Biochemist: The target is a 14-3-3 domain-containing protein from Zymoseptoria: MLHSNTTRKRALNKQETERALYLSLYELMNRASTVGDEETAFALASILAQDEHCPILYRAHAHMLLGLWLDAPESIEHAKEAITMLEEDYYDELEADGRLQDFDREQVALAKRILRMAEEKAAAVEKNVEADIGCAGPE

The starting nanobody, numbered sequentially: EVQLVESGGGLVQTGDSLRLSCAASGSVAGALSWAWFRQAPGKQRELVARVFLFGNTEYADFAKVRFTISRDTAKQTVYLQMSSLRPEDTAVYYCAVKYDRRDYWGQGTQVTVSS

Backbone model:
Amino acid sequence: MLHSNTTRKRALNKQETERALYLSLYELMNRASTVGDEETAFALASILAQDEHCPILYRAHAHMLLGLWLDAPESIEHAKEAITMLEEDYYDELEADGRLQDFDREQVALAKRILRMAEEKAAAVEKNVEADIGCAGPE
Amino acid sequence: EVQLVESGGGLVQTGDSLRLSCAASGSVAGALSWAWFRQAPGKQRELVARVFLFGNTEYADFAKVRFTISRDTAKQTVYLQMSSLRPEDTAVYYCAVKYDRRDYWGQGTQVTVSS
């Protein structure tokens, strides 16, 4: 066990470096979304959503952004995945740690609103396609 | 149709505190950010503070210590708490929302800080 302290120090340093990296990518994703840089925002959201080492909250937020930007069915699938991550993985961790707060409850509510928005957009597109086929109804 | 209404501006003295509010009419659920900007006479509009969709914040250097942005998602309202006000904070303060790939702006509220 002569090297256990050095190995533990390296593992902790690697964890801290990974957290700093994911935070930087997460902040860049959010800023790109805000300024309308769609290519950067989608690339980062796609990368973070798929990365098993990315913190659960950042992954869920990446899925939520994809749910806002993409069309059905992908938008709906991403919004559902965010809800699942938040309700089944993230909440259990916070509840066990005694740190569940109003902010965290708001994240699930937000993900559910994004799902409803994606479903409403999909329904509206179906109505417009019906109208464009030249029929005002089933006549 | 999104309309933003700022309130809470006014004339105050150096060292005073003031809280600005901005409420949205119409749904902005899923807005990517809410922000406060300010513009003094003869100067360019500048960012004061921003809160992103997921609750993280960004502040201009002059605002980092003295100002706090917060929001109430249920009321669709964002706030700017300003402390230790100085004459150089005198400006028209504007609320902005990034929603559905568009920027929406309020009409502004005047803040005047006297010596």
């Amino acid at each position: 066990m002569l090297h256990s302290n050095t190995t533990r120090k390296r593992a902790l340093n690697k964890q801290e470096t990974e957290r700093a990296l994911y935070l930087s990518l997460y902040e860049l994703m959010n800023r790109a979304s805000t300024v309308g840089d769609e290519e950067t925002a989608f690339a980062l959201a796609s990368i973070l959503a798929q990365d098993e080492h990315c913190p659960i909250l950042y992954r869920a937020h990446a899925h939520m952004l994809l749910g806002l930007w993409l069309d059905a069915p992908e938008s709906i699938e991403h919004a559902k995945e965010a809800i699942t991550m938040l309700e089944e993985d993230y909440y259990d961790e916070l509840e066990a740690d005694g740190r569940l707060q109003d902010f965290d409850r708001e994240q699930v509510a937000l993900a559910k609103r994004i799902l409803r928005m994606a479903e409403e957009k999909a329904a509206a597109v179906e109505k417009n396609v019906e109208a464009d086929i030249g029929c005002a109804g089933p006549e | 149709e999104v309309q933003l209404v700022e309130s809470g501006g006014g004339l105050v003295q150096t060292g005073d505190s003031l809280r600005l509010s901005c409420a949205a009419s119409g749904s902005v659920a899923g807005a990517l950010s809410w922000a406060w900007f300010r513009q003094a006479p003869g100067k360019q509009r500048e960012l004061v503070a921003r809160v992103f969709l997921f609750g993280n914040t960004e502040y201009a250097d002059f605002a980092k210590v003295r100002f706090t942005i917060s929001r109430d998602t249920a009321k669709q309202t964002v706030y700017l708490q300003m402390s230790s006000l100085r004459p150089e904070d005198t400006a028209v303060y504007y609320c902005a929302v990034k929603y559905d790939r568009r920027d929406y702006w309020g009409q502004g509220t005047q803040v005047t800080v006297s010596s």

Structural biologist: Every structure and every effect on binding here is computed, not measured.

Biochemist: In the first trial, which direction does predicted affinity move with K98F/R102A?

Structural biologist: Downward. In CDR3, K98 touches target T34 and hydrogen-bonds to its backbone, while R102 has no steady partner. Phenylalanine cannot make that bond, but the variant has no reliable pose and neither swap can be blamed alone. The start remains the reference.

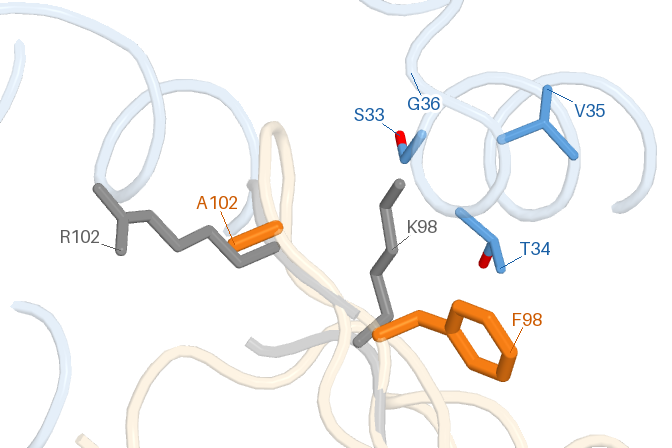
K98F/R102A overlaid on the earlier pose near target T34 and V35, with old side chains gray, new ones orange and target residues blue. The close-ups each come from a single predicted structure, whose polar contacts are dashed; the description keeps to bonds found in a majority of the models.

Biochemist: I'm tempted to drop R50G from the panel. Would that mean missing a better predicted binder?

Structural biologist: No, drop it; predicted binding declines. R50 in CDR2 sits near the like charge of target R31, but also rests against T34. With glycine the pose becomes uncertain, so the cause is unclear.

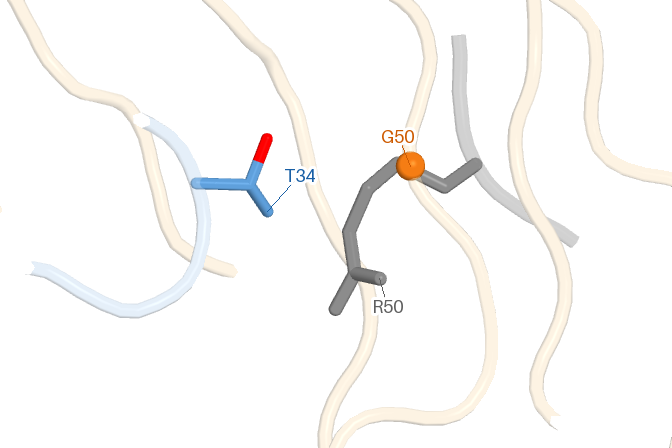
R50G beside target T34.

Biochemist: Say whether A29S hurts or helps predicted binding.

Structural biologist: Neither. In CDR1, alanine grazes target R113 and M117, and serine grazes only M117. Binder R50 no longer lies close to target R31, with no evident benefit. The reference stands.

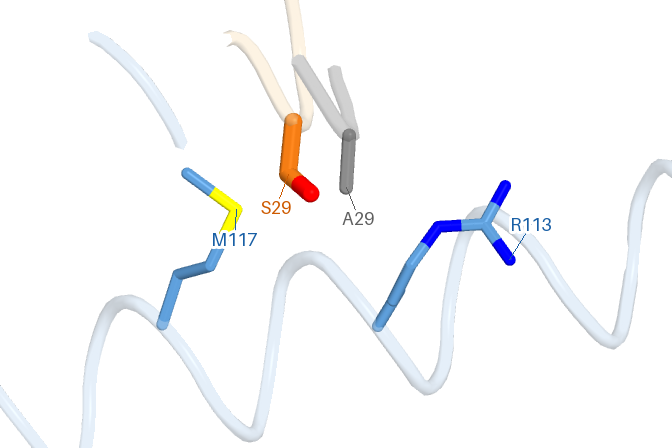
A29S near target R113 and M117.

Biochemist: What's the verdict on G30V?

Structural biologist: Favourable: predicted binding improves. This CDR1 glycine hardly reaches target L68, whereas valine nestles against L68, I114 and M117. Covering that hydrophobic patch probably explains the gain. V30 joins the reference.

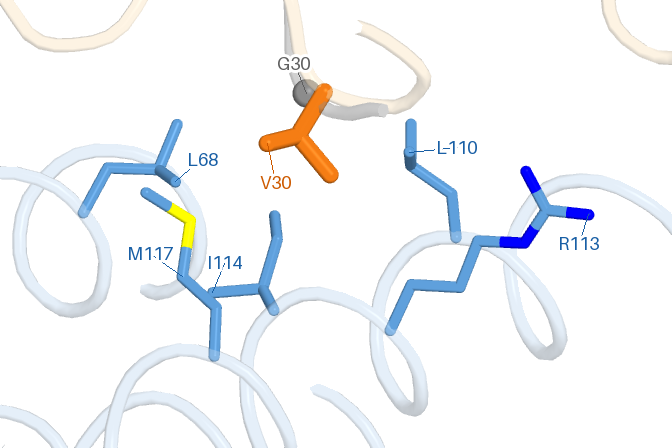
G30V among target L68, I114 and M117.

Biochemist: True or false: A29S, now alongside V30, would cost some predicted binding.

Structural biologist: False; it gains in the predictions and is carried forward. Here alanine lies against target R113, while serine only brushes R113 and L110. Those contacts don't explain the improvement, but a swap's effect can evidently depend on its neighbours.

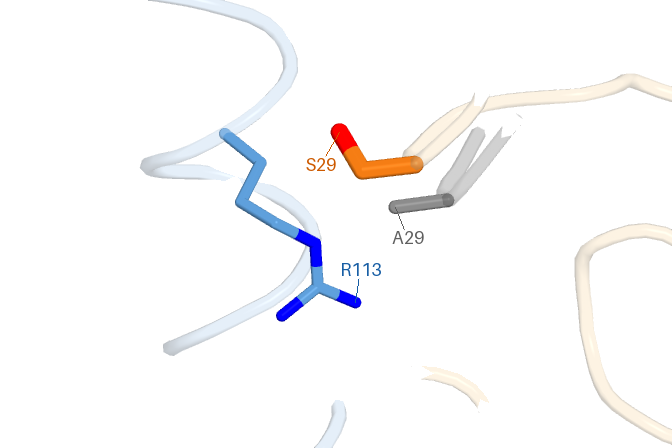
A29S beside target R113.

Biochemist: Which way does modelled affinity move with F54S?

Structural biologist: Sharply downward. The CDR2 ring sits against target H61, M64, L65 and L110. Serine keeps only H61 of these and hydrogen-bonds to target Y26 and N30. Binder R71 and T73 pick up target E106, while binder D100 loses its salt bridge to K121. New polar bonds apparently cannot replace the buried ring, so F54 stays.

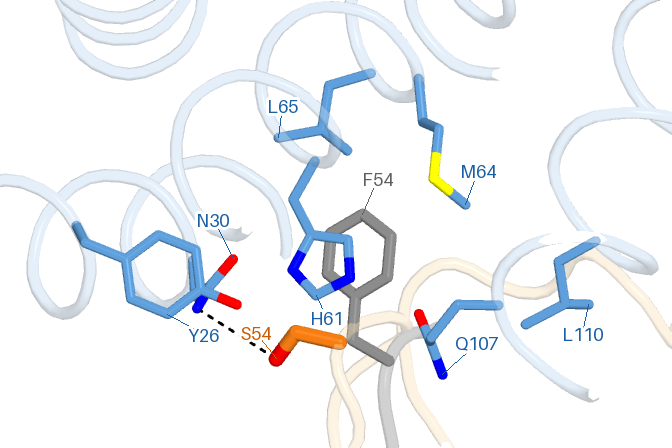
F54S among target Y26, N30, H61, M64, L65 and L110.

Biochemist: Would leaving out S29H mean missing a better binder?

Structural biologist: No; binding is expected to decline. Serine skims target L110 and R113, histidine only R113, and binder K98 gains contact with target V35. The larger ring finds no new partner, though that hardly explains a loss. S29 stays.

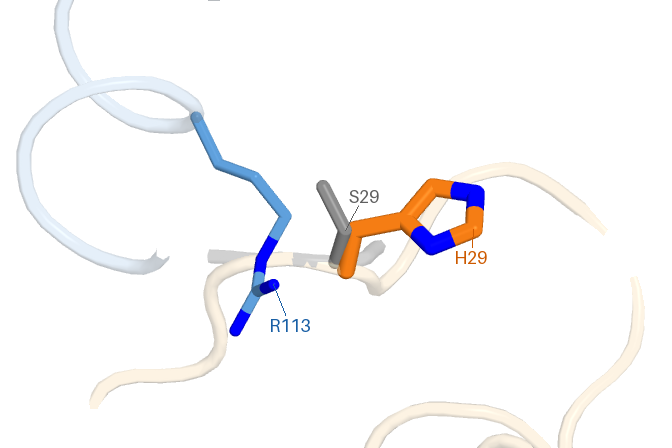
S29H beside target R113.

Biochemist: Does F52G hurt or help in the predictions?

Structural biologist: It helps. This CDR2 phenylalanine leans on target N30 and T34, and glycine scarcely reaches T34. However, binder S33 now hydrogen-bonds to the backbone of target T34, binder N56 also bonds to T34, and binder K98 meets V35. Removing the ring may let its neighbours settle closer. G52 enters the reference.

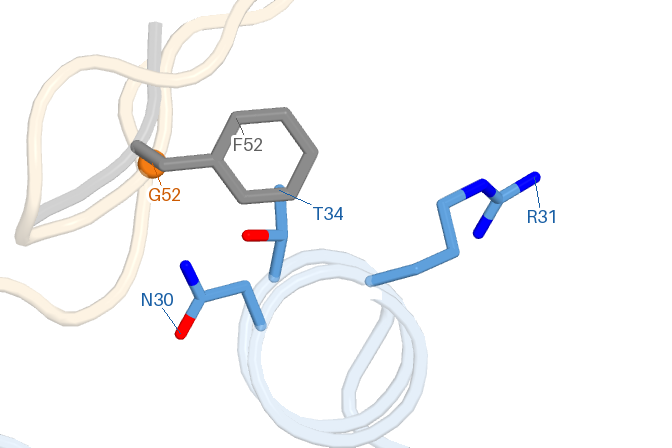
F52G near target N30, R31 and T34.

Biochemist: And the verdict on L53I?

Structural biologist: Neutral. Predicted binding is essentially unchanged. Both side chains rest on target L110 from CDR2, so the branching seems unimportant at this size. The reference keeps leucine.

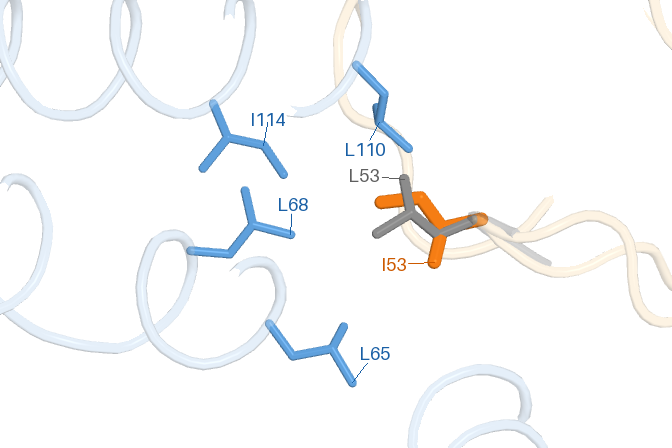
L53I near target L65, L68, L110 and I114.

Biochemist: True or false: L53W would cost the binder some binding.

Structural biologist: True, a great deal is predicted to be lost. Tryptophan extends beyond target L110 to H61, M64, L68 and I114, and binder V30 gains L110. But binder F54 loses M64, L65 and L110 and turns up against target N30. The bulky ring probably displaces F54, so L53 remains.

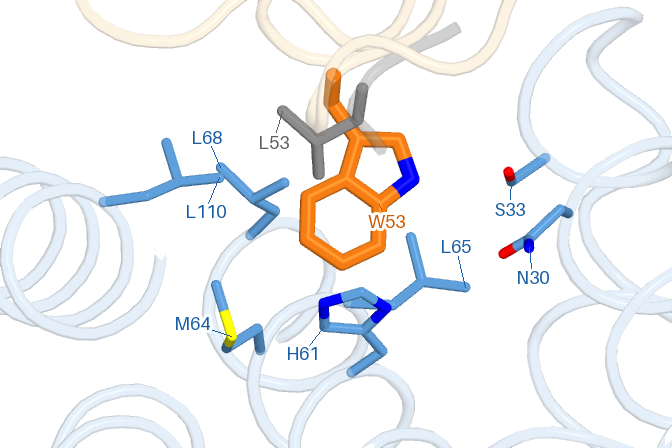
L53W among target H61, M64, L68 and L110.

Biochemist: Where does computed affinity go with D100Y?

Structural biologist: Nowhere; it stays about level. In CDR3, aspartate touches target M117 and forms a salt bridge with K121. Tyrosine lies against both and hydrogen-bonds to target D71, while binder K98 loses V35. The exchanges seem to balance, and D100 is retained.

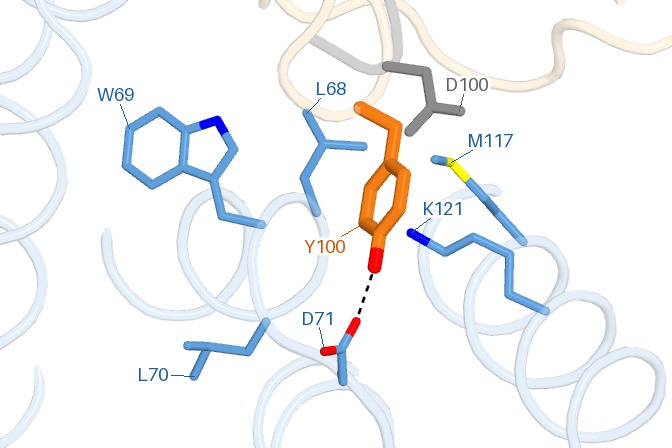
D100Y near target D71, M117 and K121.

Biochemist: I'm tempted to drop R50G/K98L. Would I miss a better binder?

Structural biologist: Yes, keep it; it is predicted to bind better and becomes the reference. R50 contacts target T34 and V35 near the like-charged R31, and K98 contacts V35 and G36. Their replacements touch only lightly: G50 at T34, and L98 at target S33, T34 and G36. Meanwhile binder L32 gains target L68, framework L47 gains V35, and binder N56 bonds to the backbone of target N30.

Shedding two long, positive side chains may permit a closer fit, but neither swap can take the credit. R50G alone fares worse in the starting design, so context appears to matter.

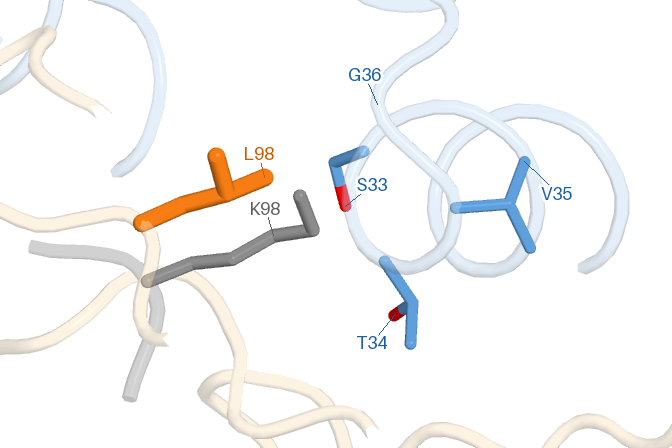
K98L beside target S33, T34, V35 and G36.

Biochemist: Say whether R101L hurts or helps modelled binding.

Structural biologist: Neither. This CDR3 arginine lies on target W69, bonds to its backbone and forms a salt bridge with D71, but sits near the positive K121. Leucine keeps only the packing on W69, and binder N56 gains packing on target N30. Lost attraction and relieved repulsion may cancel. R101 stays.

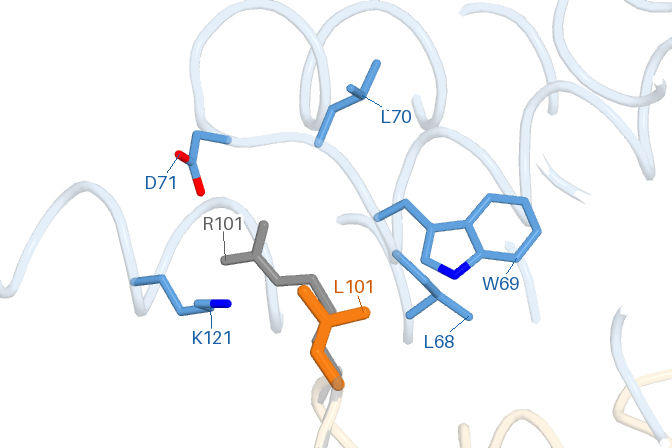
R101L near target W69, D71 and K121.

Biochemist: What's the verdict on L32M?

Structural biologist: Neutral, with similar predicted binding. In CDR1, leucine meets target L68 and W69; methionine keeps L68 and trades W69 for target S33, F42 and L65. Binder L53 gains L68, while V30 loses M117. The hydrophobic contact seems merely redistributed, and the reference is unchanged.

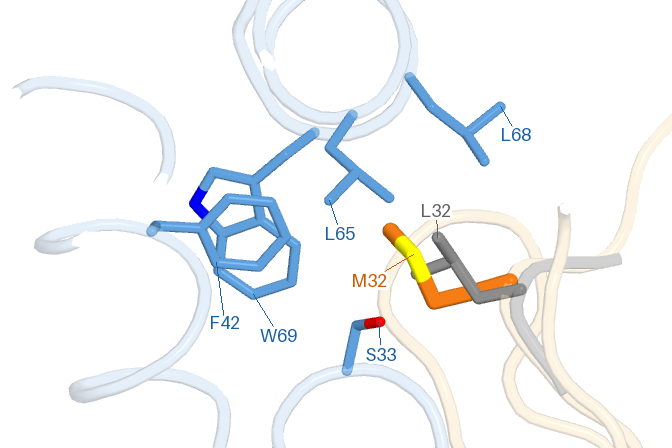
L32M among target S33, F42, L65, L68 and W69.

Biochemist: True or false: R101N would give up some binding.

Structural biologist: False; predicted binding is retained. Asparagine preserves the packing and backbone bond to target W69, without arginine's charge interactions with D71 and K121. As with leucine, the salt bridge looks dispensable, but there is no gain to carry forward.

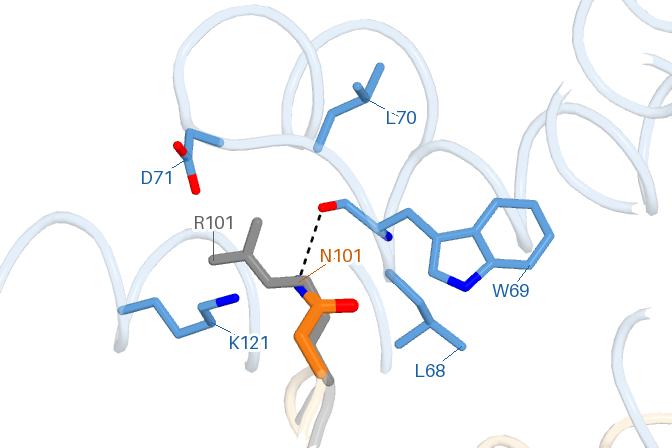
R101N near target W69, D71 and K121.

Biochemist: Which direction does predicted affinity move with Y59R?

Structural biologist: It stays put. Either side chain at this CDR2 position only grazes target R31, probably too lightly for its chemistry to matter. Binder N56 adds packing on target N30, and the reference stands.

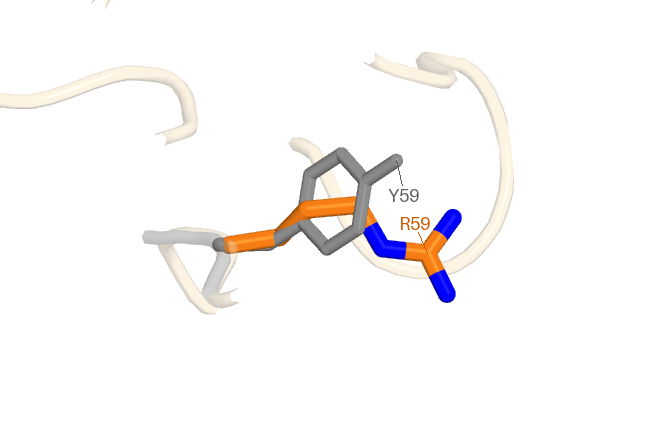
Y59R, with no target residue close enough to be drawn.

Biochemist: Which design is best overall, and what does this target want?

Structural biologist: The one carrying A29S/G30V/R50G/F52G/K98L. It has a confidently modelled interface and is predicted to bind far better than the start: EVQLVESGGGLVQTGDSLRLSCAASGSVSVALSWAWFRQAPGKQRELVAGVGLFGNTEYADFAKVRFTISRDTAKQTVYLQMSSLRPEDTAVYYCAVLYDRRDYWGQGTQVTVSS

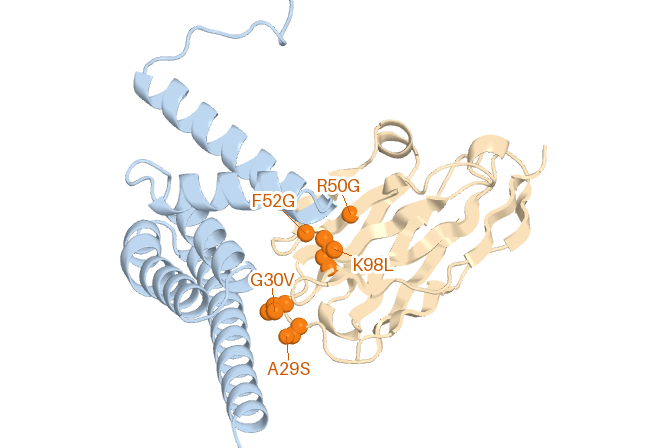
The final complex, with the target pale blue, the binder pale orange and side chains that differ from the start as orange spheres.

The predictions favor hydrophobic side chains sized to fit the target's helices. Binder F54 covers target H61, M64, L65 and L110, with leucine or isoleucine beside it at 53. V30 covers target L68, I114 and M117, and leucine or methionine suits binder position 32. Serine is favored at 29 once V30 is present.

Around target T34 and V35, the predictions favor leaving room: glycine at binder 52 and, in that setting, G50 together with L98. Binder S33 and N56 then hydrogen-bond to T34, L47 rests on V35, and E58 pairs with target R31. Binder positions 100 and 101 look tolerant, with every residue tried keeping contact with target M117 and W69 respectively.

The predictions argue against serine at binder 54, tryptophan at 53, histidine at 29, and either K98F/R102A or R50G alone in the starting design. Extra contacts are no advantage in these models when they come at the expense of F54's hydrophobic seat.